User: Here are the two sequences.

The target, a DUF1642 domain-containing protein from Aerococcaceae: MGIFDLFKRKKNVKVEHENTQPTQVTEDFVGLKLSTNTLNVIEPTNEQINQAAEVAINAFDEFVLLEWRSQGGQFAFIQGIGFGTSYRLEYAPIGSQAGYAYVVEGVSLEDAQSYFFEFAEQHKVNFDASWQWQAIV

The starting design, an 82-residue minibinder: SREEQRKRLIHVFQIKIEFAIEELRENSPLPPEVAGEFIAQFAELYDRLAELRAFPGEDADEEFEEISAEIGELFAEVAEAE

This is the structural model for those sequences.
């Protein structure tokens, strides 16, 4: 029951984040982008994605966000929010309504990393009926 | 943009707070009144995040950092009490 102990190991109150910002880039951002609370990486390697996922699963102030933007302006993302030993994943495929995503919880680190790799390579993930379409803001 | 990043982190923190409240209600070894006190504190932080998201003032980034620090401290307080 000591789930809060897992977050305690990461008690590192984030005070400054190198907000590198190239953020709201419009047409200059084409391709894949990895974002976390502390990182923004264009065209991340699989190793960078894996490492981000390993850190974020039990860090209270972290997350993993992979965004893909095509030259034609299509946009998709998958986000992971960790709870110690598992992830919640939020997946918004191309053409989806803003503010909504397919959501699944209880995802192991290994499975989450597999979904992140699939998204990085194919810009979409194969999901099943356990993912629920819902508002995420 | 900085505002978009803050909104994303607000979402992340609100999801983690919802999880914390559920764990305190369902799986906490703490006495009910103690768990209830922690739940109330998490709920207050959740509401402060919601308000900040809806009505960011000129000090929104500073306020967000304060709320973030309070969340981290509360997580640590629960862990030590359990």
């Amino acid at each position: 029951m000591g789930i809060f102990d897992l977050f305690k190991r990461k008690k590192n109150v984030k005070v400054e984040h190198e907000n590198t910002q190239p953020t709201q880039v419009t047409e200059d951002f084409v391709g894949l982008k990895l974002s976390t609370n502390t990182l923004n990486v264009i065209e991340p390697t699989n190793e960078q994605i894996n490492q981000a996922a390993e850190v974020a699963i039990n860090a209270f102030d972290e997350f993993v966000l992979l965004e893909w933007r095509s030259q034609g302006g299509q946009f998709a993302f998958i986000q992971g929010i960790g709870f110690g030993t598992s992830y919640r994943l939020e997946y918004a495929p191309i053409g989806s309504q803003a503010g909504y995503a397919y959501v699944v919880e209880g995802v192991s680190l290994e499975d989450a990393q597999s979904y992140f790799f699939e998204f990085a390579e194919q810009h979409k993930v194969n999901f099943d009926a356990s993912w629920q379409w819902q508002a995420i803001v | 943009s900085r505002e978009e990043q803050r909104k994303r982190l607000i979402h992340v923190f609100q999801i983690k707070i919802e999880f914390a409240i559920e764990e305190l209600r369902e799986n906490s070894p703490l006495p009910p009144e103690v768990a209830g006190e922690f739940i109330a504190q998490f709920a207050e932080l959740y509401d402060r995040l919601a308000e900040l998201r809806a009505f960011p003032g000129e000090d929104a980034d500073e306020e967000f950092e304060e709320i973030s620090a309070e969340i981290g401290e509360l997580f640590a307080e629960v862990a030590e009490a359990e």

Where do they meet?

Expert: Binder helix 1 lies along a largely hydrophobic surface formed by the target's F60, F63, L65, I81 and F83, with target R88 and E90 alongside. Binder helices 1, 2 and 3 all touch F4, in a helix near the target's N-terminus. All structures and binding effects here come from a prediction model, not from laboratory measurement. Each round mutates the working design, meaning the best binder so far.

User: What is the predicted effect of S1T/K16R on binding?

Expert: Neutral. Binder K16 hydrogen-bonds to the backbone of target A59, F60 and E62. Arginine keeps the F60 bond, trades the others for target G82, and lies against target F7, F60 and F83. Another long, positive donor apparently serves equally well. T1 makes no lasting contact, and the working design stays.

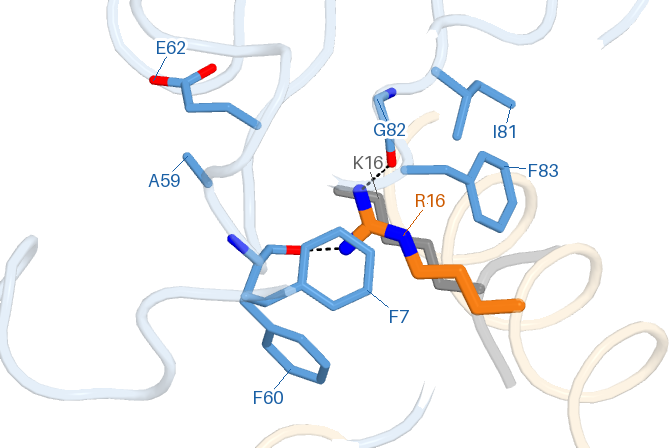
K16R near target A59, F60, E62 and G82, with the old side chain gray, the new one orange and target residues blue. Dashes in these pictures mark polar contacts in a single prediction; some don't hold up in repeat predictions, and the text doesn't count them.

User: Is L9T/K16F expected to increase affinity?

Expert: No, a large decrease is expected, and the model cannot place the binder with confidence. Phenylalanine cannot donate K16's hydrogen bonds, and threonine offers less hydrophobic surface than L9, which rests on target N37 and F63. Either loss could be responsible.

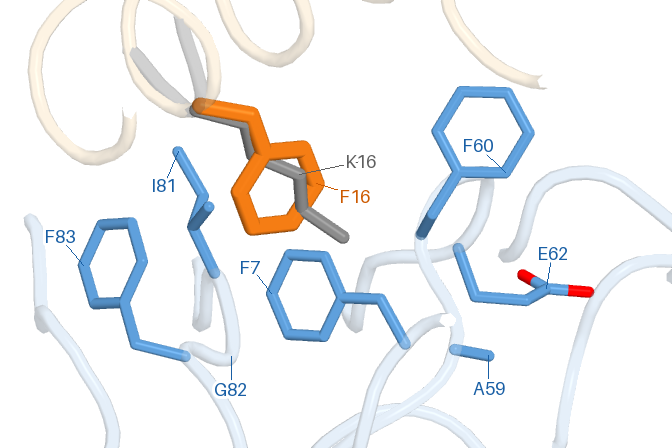
K16F laid onto the earlier design's pose, near target A59, F60 and E62.

User: Does L24I/E82T leave binding intact?

Expert: Yes, predicted binding is essentially untouched, so neither mutation is kept. Isoleucine meets target F4 as its isomer leucine does. Binder E82 only grazes the target's N-terminus, so T82 has little contact to lose.

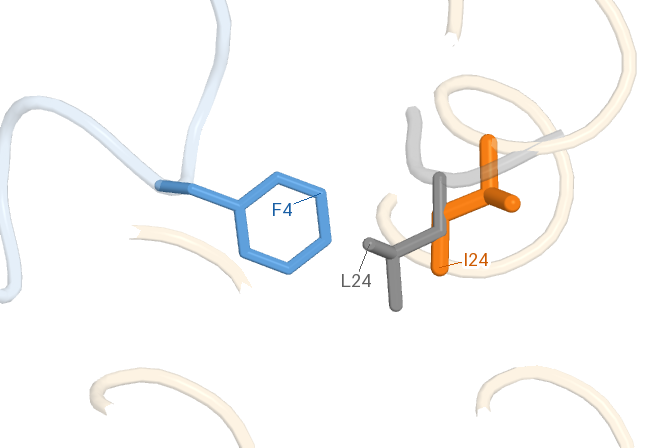
L24I beside target F4.

User: Does R2I/R8Y improve complementarity at the interface?

Expert: No, modelled binding is about the same. Binder position 2 has no stable contact either way. Y8 covers target F63 and L65 as R8 does, suggesting that a ring can replace arginine's aliphatic stem. Its new hydrogen bond to target E67 brings no evident gain.

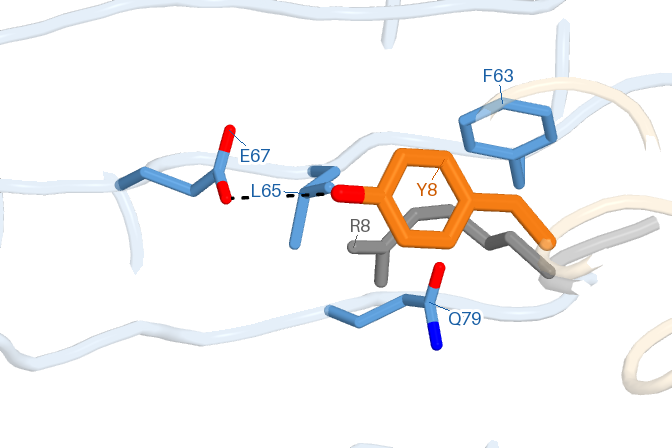
R8Y with target F63, L65 and E67.

User: Should I prioritize F19Y/A69I when choosing binders to make?

Expert: There is no particular reason to, as predicted binding holds level. Tyrosine keeps phenylalanine's ring contacts with target I3 and F83, and binder position 69 stays off the interface.

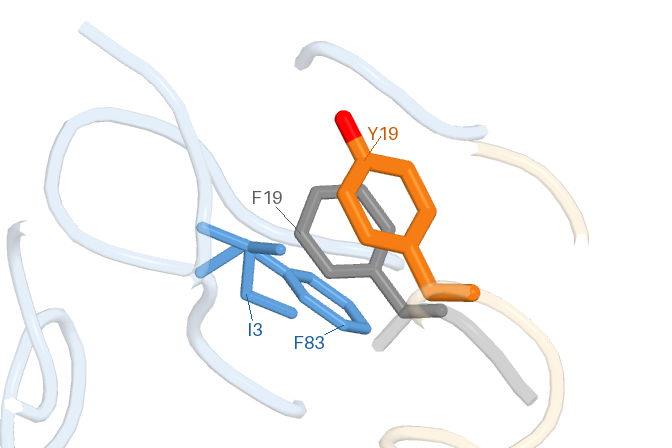
F19Y next to target I3 and F83.

User: Does F13W/F75V weaken or strengthen the association?

Expert: It is predicted to weaken it, and the binder shifts. W13 keeps target F60 but loses D61. V75 keeps target F4 and trades F7 for F60. Valine may be too small for this aromatic cluster, though the bulkier W13 could also contribute.

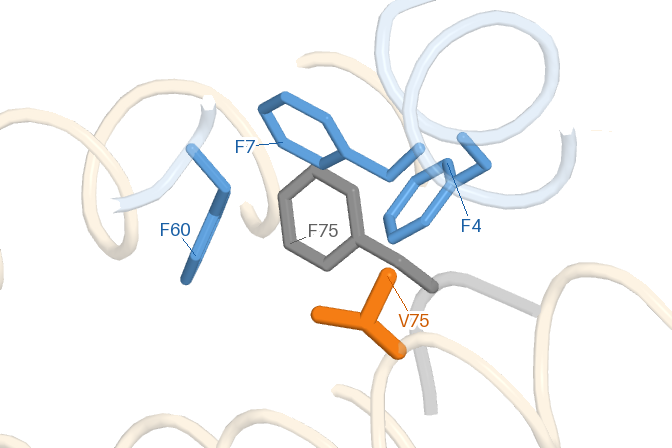
F75V among target F4, F7 and F60.

User: What does F13P/F42Q do to predicted binding, in brief?

Expert: Its effect is strongly negative. P13 lets go of target F60 and D61, and Q42 of target F4. The binder moves, and its R8, L9 and F19 lose contacts too. Proline lacks the backbone NH a helix needs, so helix 1 may distort while also losing a hydrophobic side chain's support from helix 2.

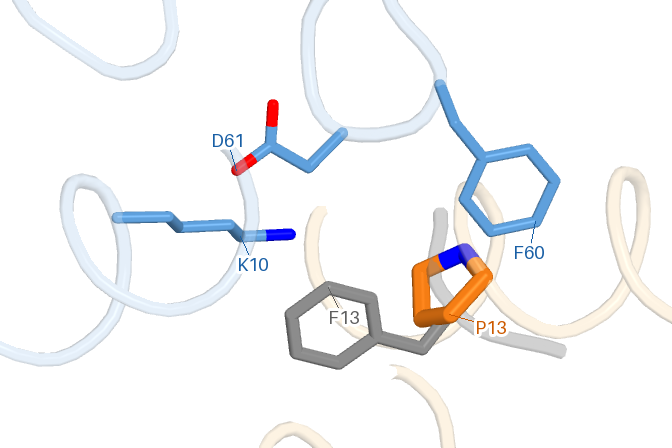
F13P near target F60 and D61.

User: Would you expect higher affinity from H11W/I15Q?

Expert: No, little change is expected. Tryptophan, like histidine, has a ring NH, and it preserves the hydrogen bond to target E90. It loses the bond to the target's I136 backbone but lies against I136 and V137. Q15 still touches target I81 and F83, though no longer R88.

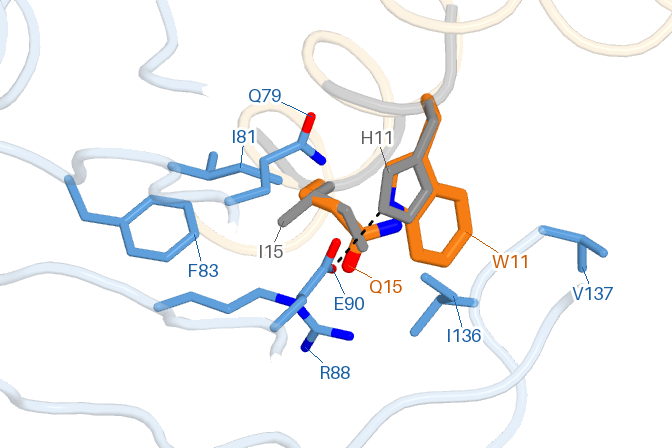
H11W and I15Q with target I81, F83, R88, E90 and I136.

User: Does binding survive I15L/F75W?

Expert: Yes, it is predicted to be much the same. L15 retains only target R88. W75 keeps target F4 and F7, adds F60 and hydrogen-bonds to the F4 backbone. A large ring seems to fit, although gains there could mask losses at binder position 15.

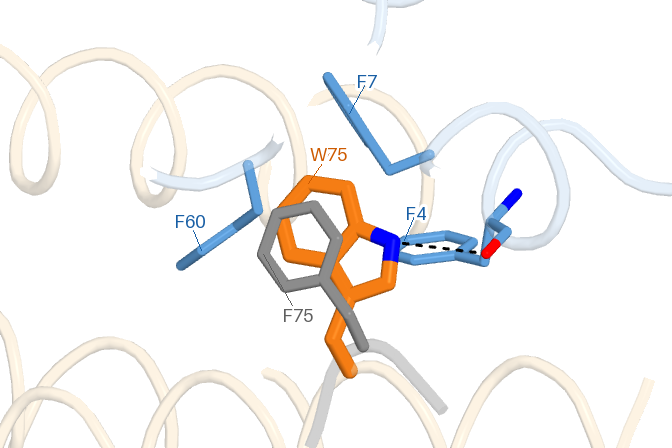
F75W among target F4, F7 and F60.

User: Does F13H/E65L make a better fit to the target?

Expert: No, computed binding barely moves. H13 keeps target F60 and loses D61, suggesting that this D61 contact is dispensable. Binder E65 only brushes target V15, and leucine finds no lasting partner.

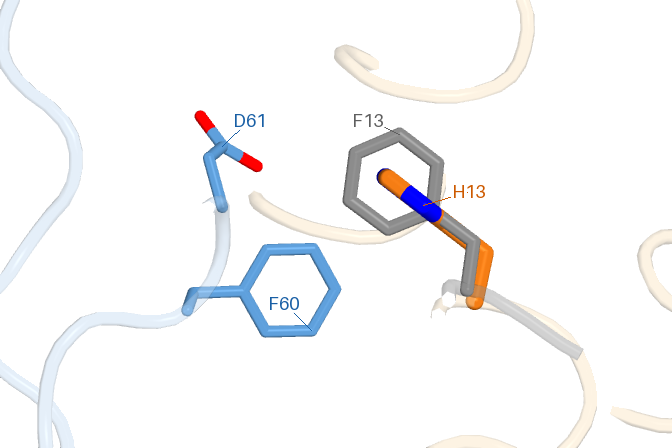
F13H beside target F60 and D61.

User: Does E23L/A76E deserve priority?

Expert: Not especially, since predicted binding is about equal. L23 lies against target I3 and F4, as E23 does, so the charge looks unnecessary there. E76 only skims target R9. The starting sequence is still the working design.

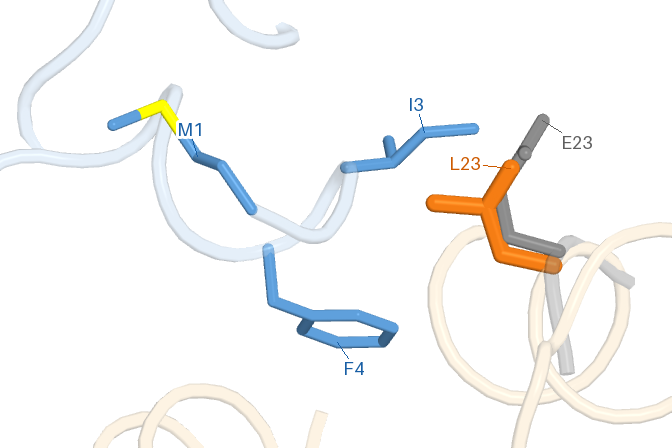
E23L with target M1, I3 and F4.

User: Does L9M/V78L loosen or tighten the association?

Expert: It tightens it in the prediction, and this becomes the working design. Flexible M9 keeps target N37 and F63 and also reaches D61. The larger L78 stays on target F4, while binder F42 and A79 leave that ring and binder E82 settles against target G2. Longer side chains may fill both spots better, but their contributions are not separated.

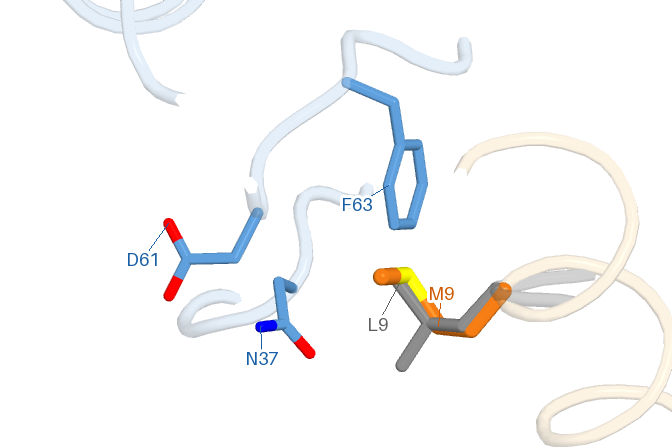
L9M with target N37, D61 and F63.

User: How does F19Y/L78V affect modelled binding?

Expert: Negatively. Y19 keeps target F83 and gains a hydrogen bond to target E105. V78 still touches target F4, but binder E82 loses target G2. Since F19Y was tolerated earlier, shrinking position 78 is the likelier cause, though that is an inference. L78 stays.

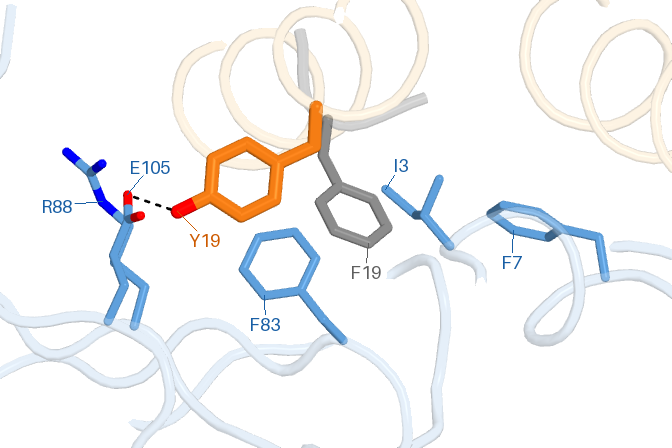
F19Y near target F83, R88 and E105.

User: Is E4A/F19M expected to raise affinity?

Expert: Yes, a large increase is expected, and both mutations join the working design. Where F19 touches only target F83, M19 also reaches target R88 and E105. Binder A20 and F75 now meet F83 too, while I15 leaves it. A flexible chain may let the helices close around that ring. Binder position 4 has no stable contact, but alanine favors helices and could share the credit.

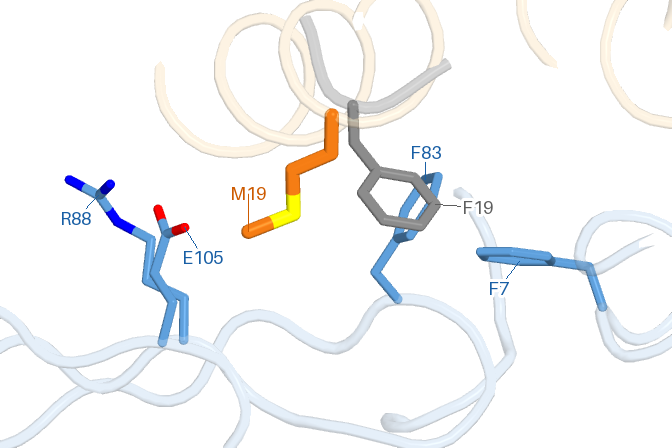
F19M with target F83, R88 and E105.

User: Does H11D/M19Y leave binding intact?

Expert: No, it is predicted to impair it. D11 loses the hydrogen bonds to target E90 and the I136 backbone, touching only V137. Aspartate is a poor partner for another carboxylate. Y19 also gives up target R88 and E105, and binder A20 and F75 come off target F83, so both mutations are suspects.

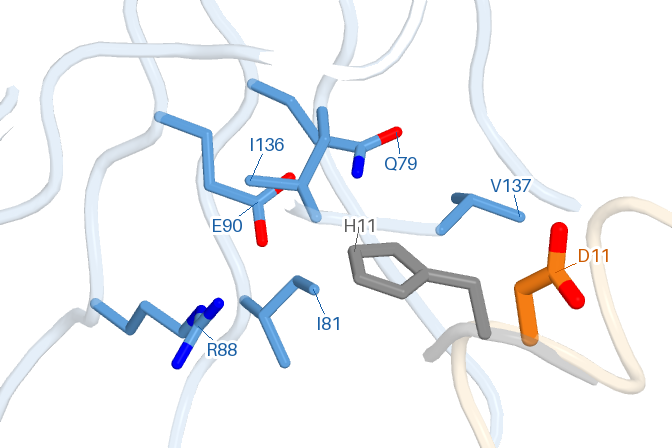
H11D near target E90, I136 and V137.

User: Does H11R/G72K improve complementarity?

Expert: No, predicted binding worsens. R11 forms a salt bridge with target E90 but also brings positive charge close to target R88. K72 presses on target F60, which glycine hardly reaches. The binder shifts, and M19 loses target R88 and E105. Repulsion or added bulk could explain this.

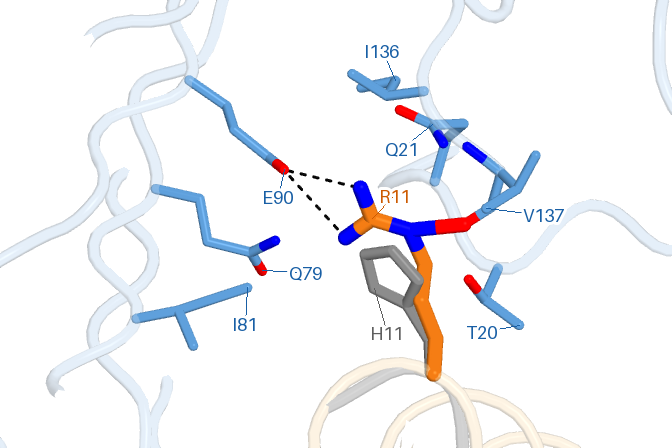
H11R near target E90 and I136, with the old binder laid onto the new pose.

User: Should I put H11Y/F75Y high on my list?

Expert: No, move it down, because predicted binding falls. Y11 keeps histidine's hydrogen bonds and adds one to target R88. Y75, however, retains only target F60, losing F4, F7 and F83. The binder shifts, and M19 again loses target R88 and E105. A hydroxyl may sit badly in the phenylalanine cluster, though Y11 could also drive the movement.

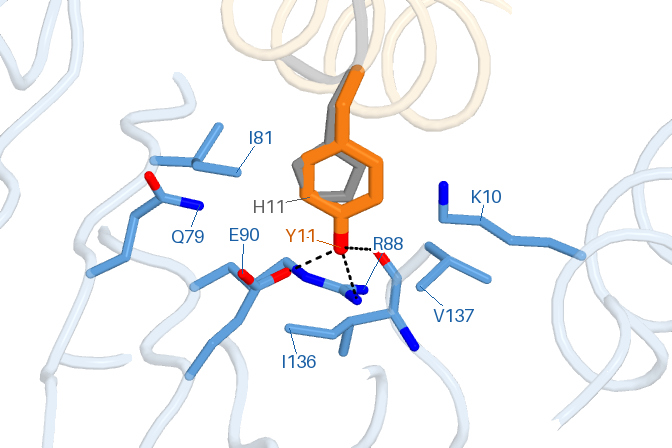
H11Y near target R88, E90 and I136, with the old binder laid onto the new pose.

User: Does M9P/A20M weaken or strengthen the association?

Expert: It weakens it greatly in the model. P9 loses target N37, D61 and F63, and probably disturbs helix 1. M20 adds target F7 to alanine's F4 and F83, but the binder is displaced and E23 loses target F4. The proline makes it hard to judge whether M20 also crowds the site.

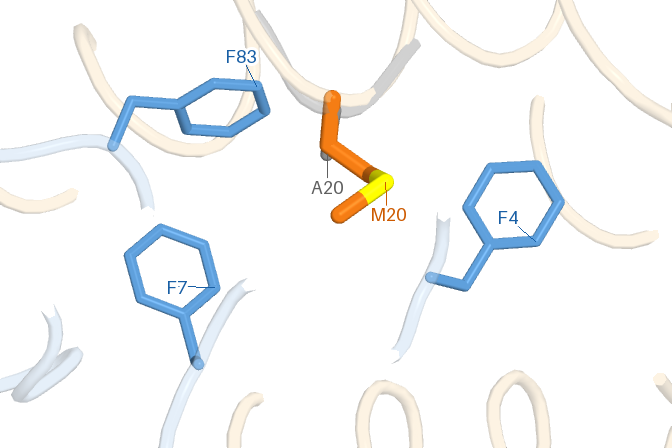
A20M among target F4, F7 and F83.

User: And the predicted effect of K7E/F13L?

Expert: Neutral, so neither is kept. Binder position 7 makes no lasting contact with either charge. L13 holds target F60 without D61, as histidine does, so an aromatic ring appears optional there.

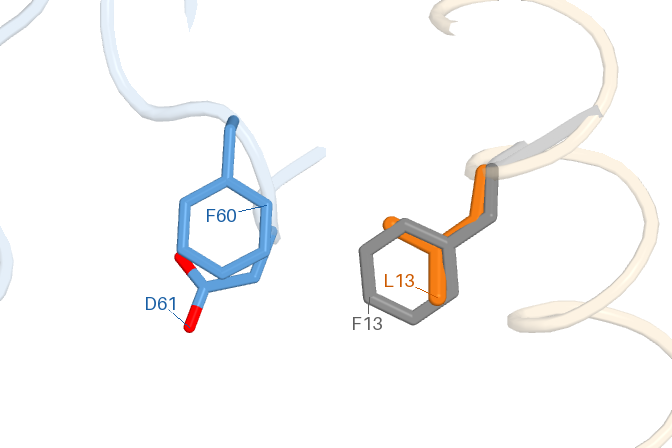
F13L beside target F60 and D61.

User: Which design comes out best?

Expert: The one carrying E4A/L9M/F19M/V78L. It is predicted to bind far better than the start, with a confidently modelled interface.

Its sequence is: SREAQRKRMIHVFQIKIEMAIEELRENSPLPPEVAGEFIAQFAELYDRLAELRAFPGEDADEEFEEISAEIGELFAELAEAE

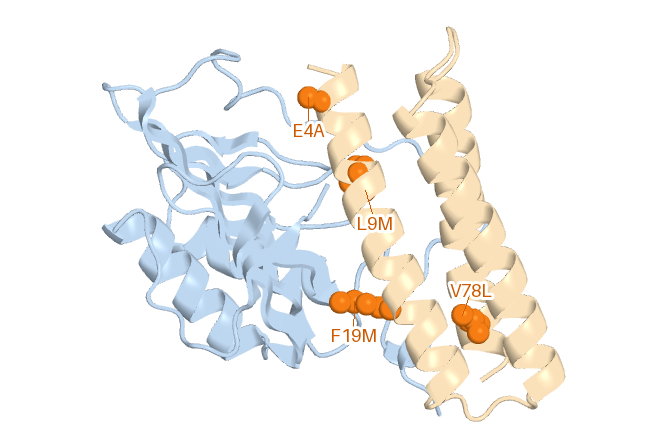
The final complex, with the target pale blue, the binder pale orange and side chains that differ from the start as orange spheres.

User: So what does this target want from a binder?

Expert: The predictions favor an unbroken helix 1 and close hydrophobic packing around the target's phenylalanines. On the binder, that means M9 and V12 against target F63, flexible M19 across target F83, R88 and E105, and A20, L24 and L78 around target F4. Position 75 suits phenylalanine, or tryptophan in the starting design. Position 13 needs to reach target F60, which phenylalanine, histidine and leucine all do.

Among polar contacts, they favor lysine or arginine at binder position 16, bonding to the target backbone around F60, and histidine or tryptophan at 11, bonding to target E90. Binder positions 8, 15 and 23 tolerate quite different side chains.

They disfavor designs with proline in helix 1, phenylalanine at 16, aspartate, arginine or tyrosine at 11, or valine or tyrosine at 75. Each of those comes paired with another mutation, so the individual blame is uncertain. An extra hydrogen bond or salt bridge is no guarantee of better predicted binding when the surrounding packing is lost.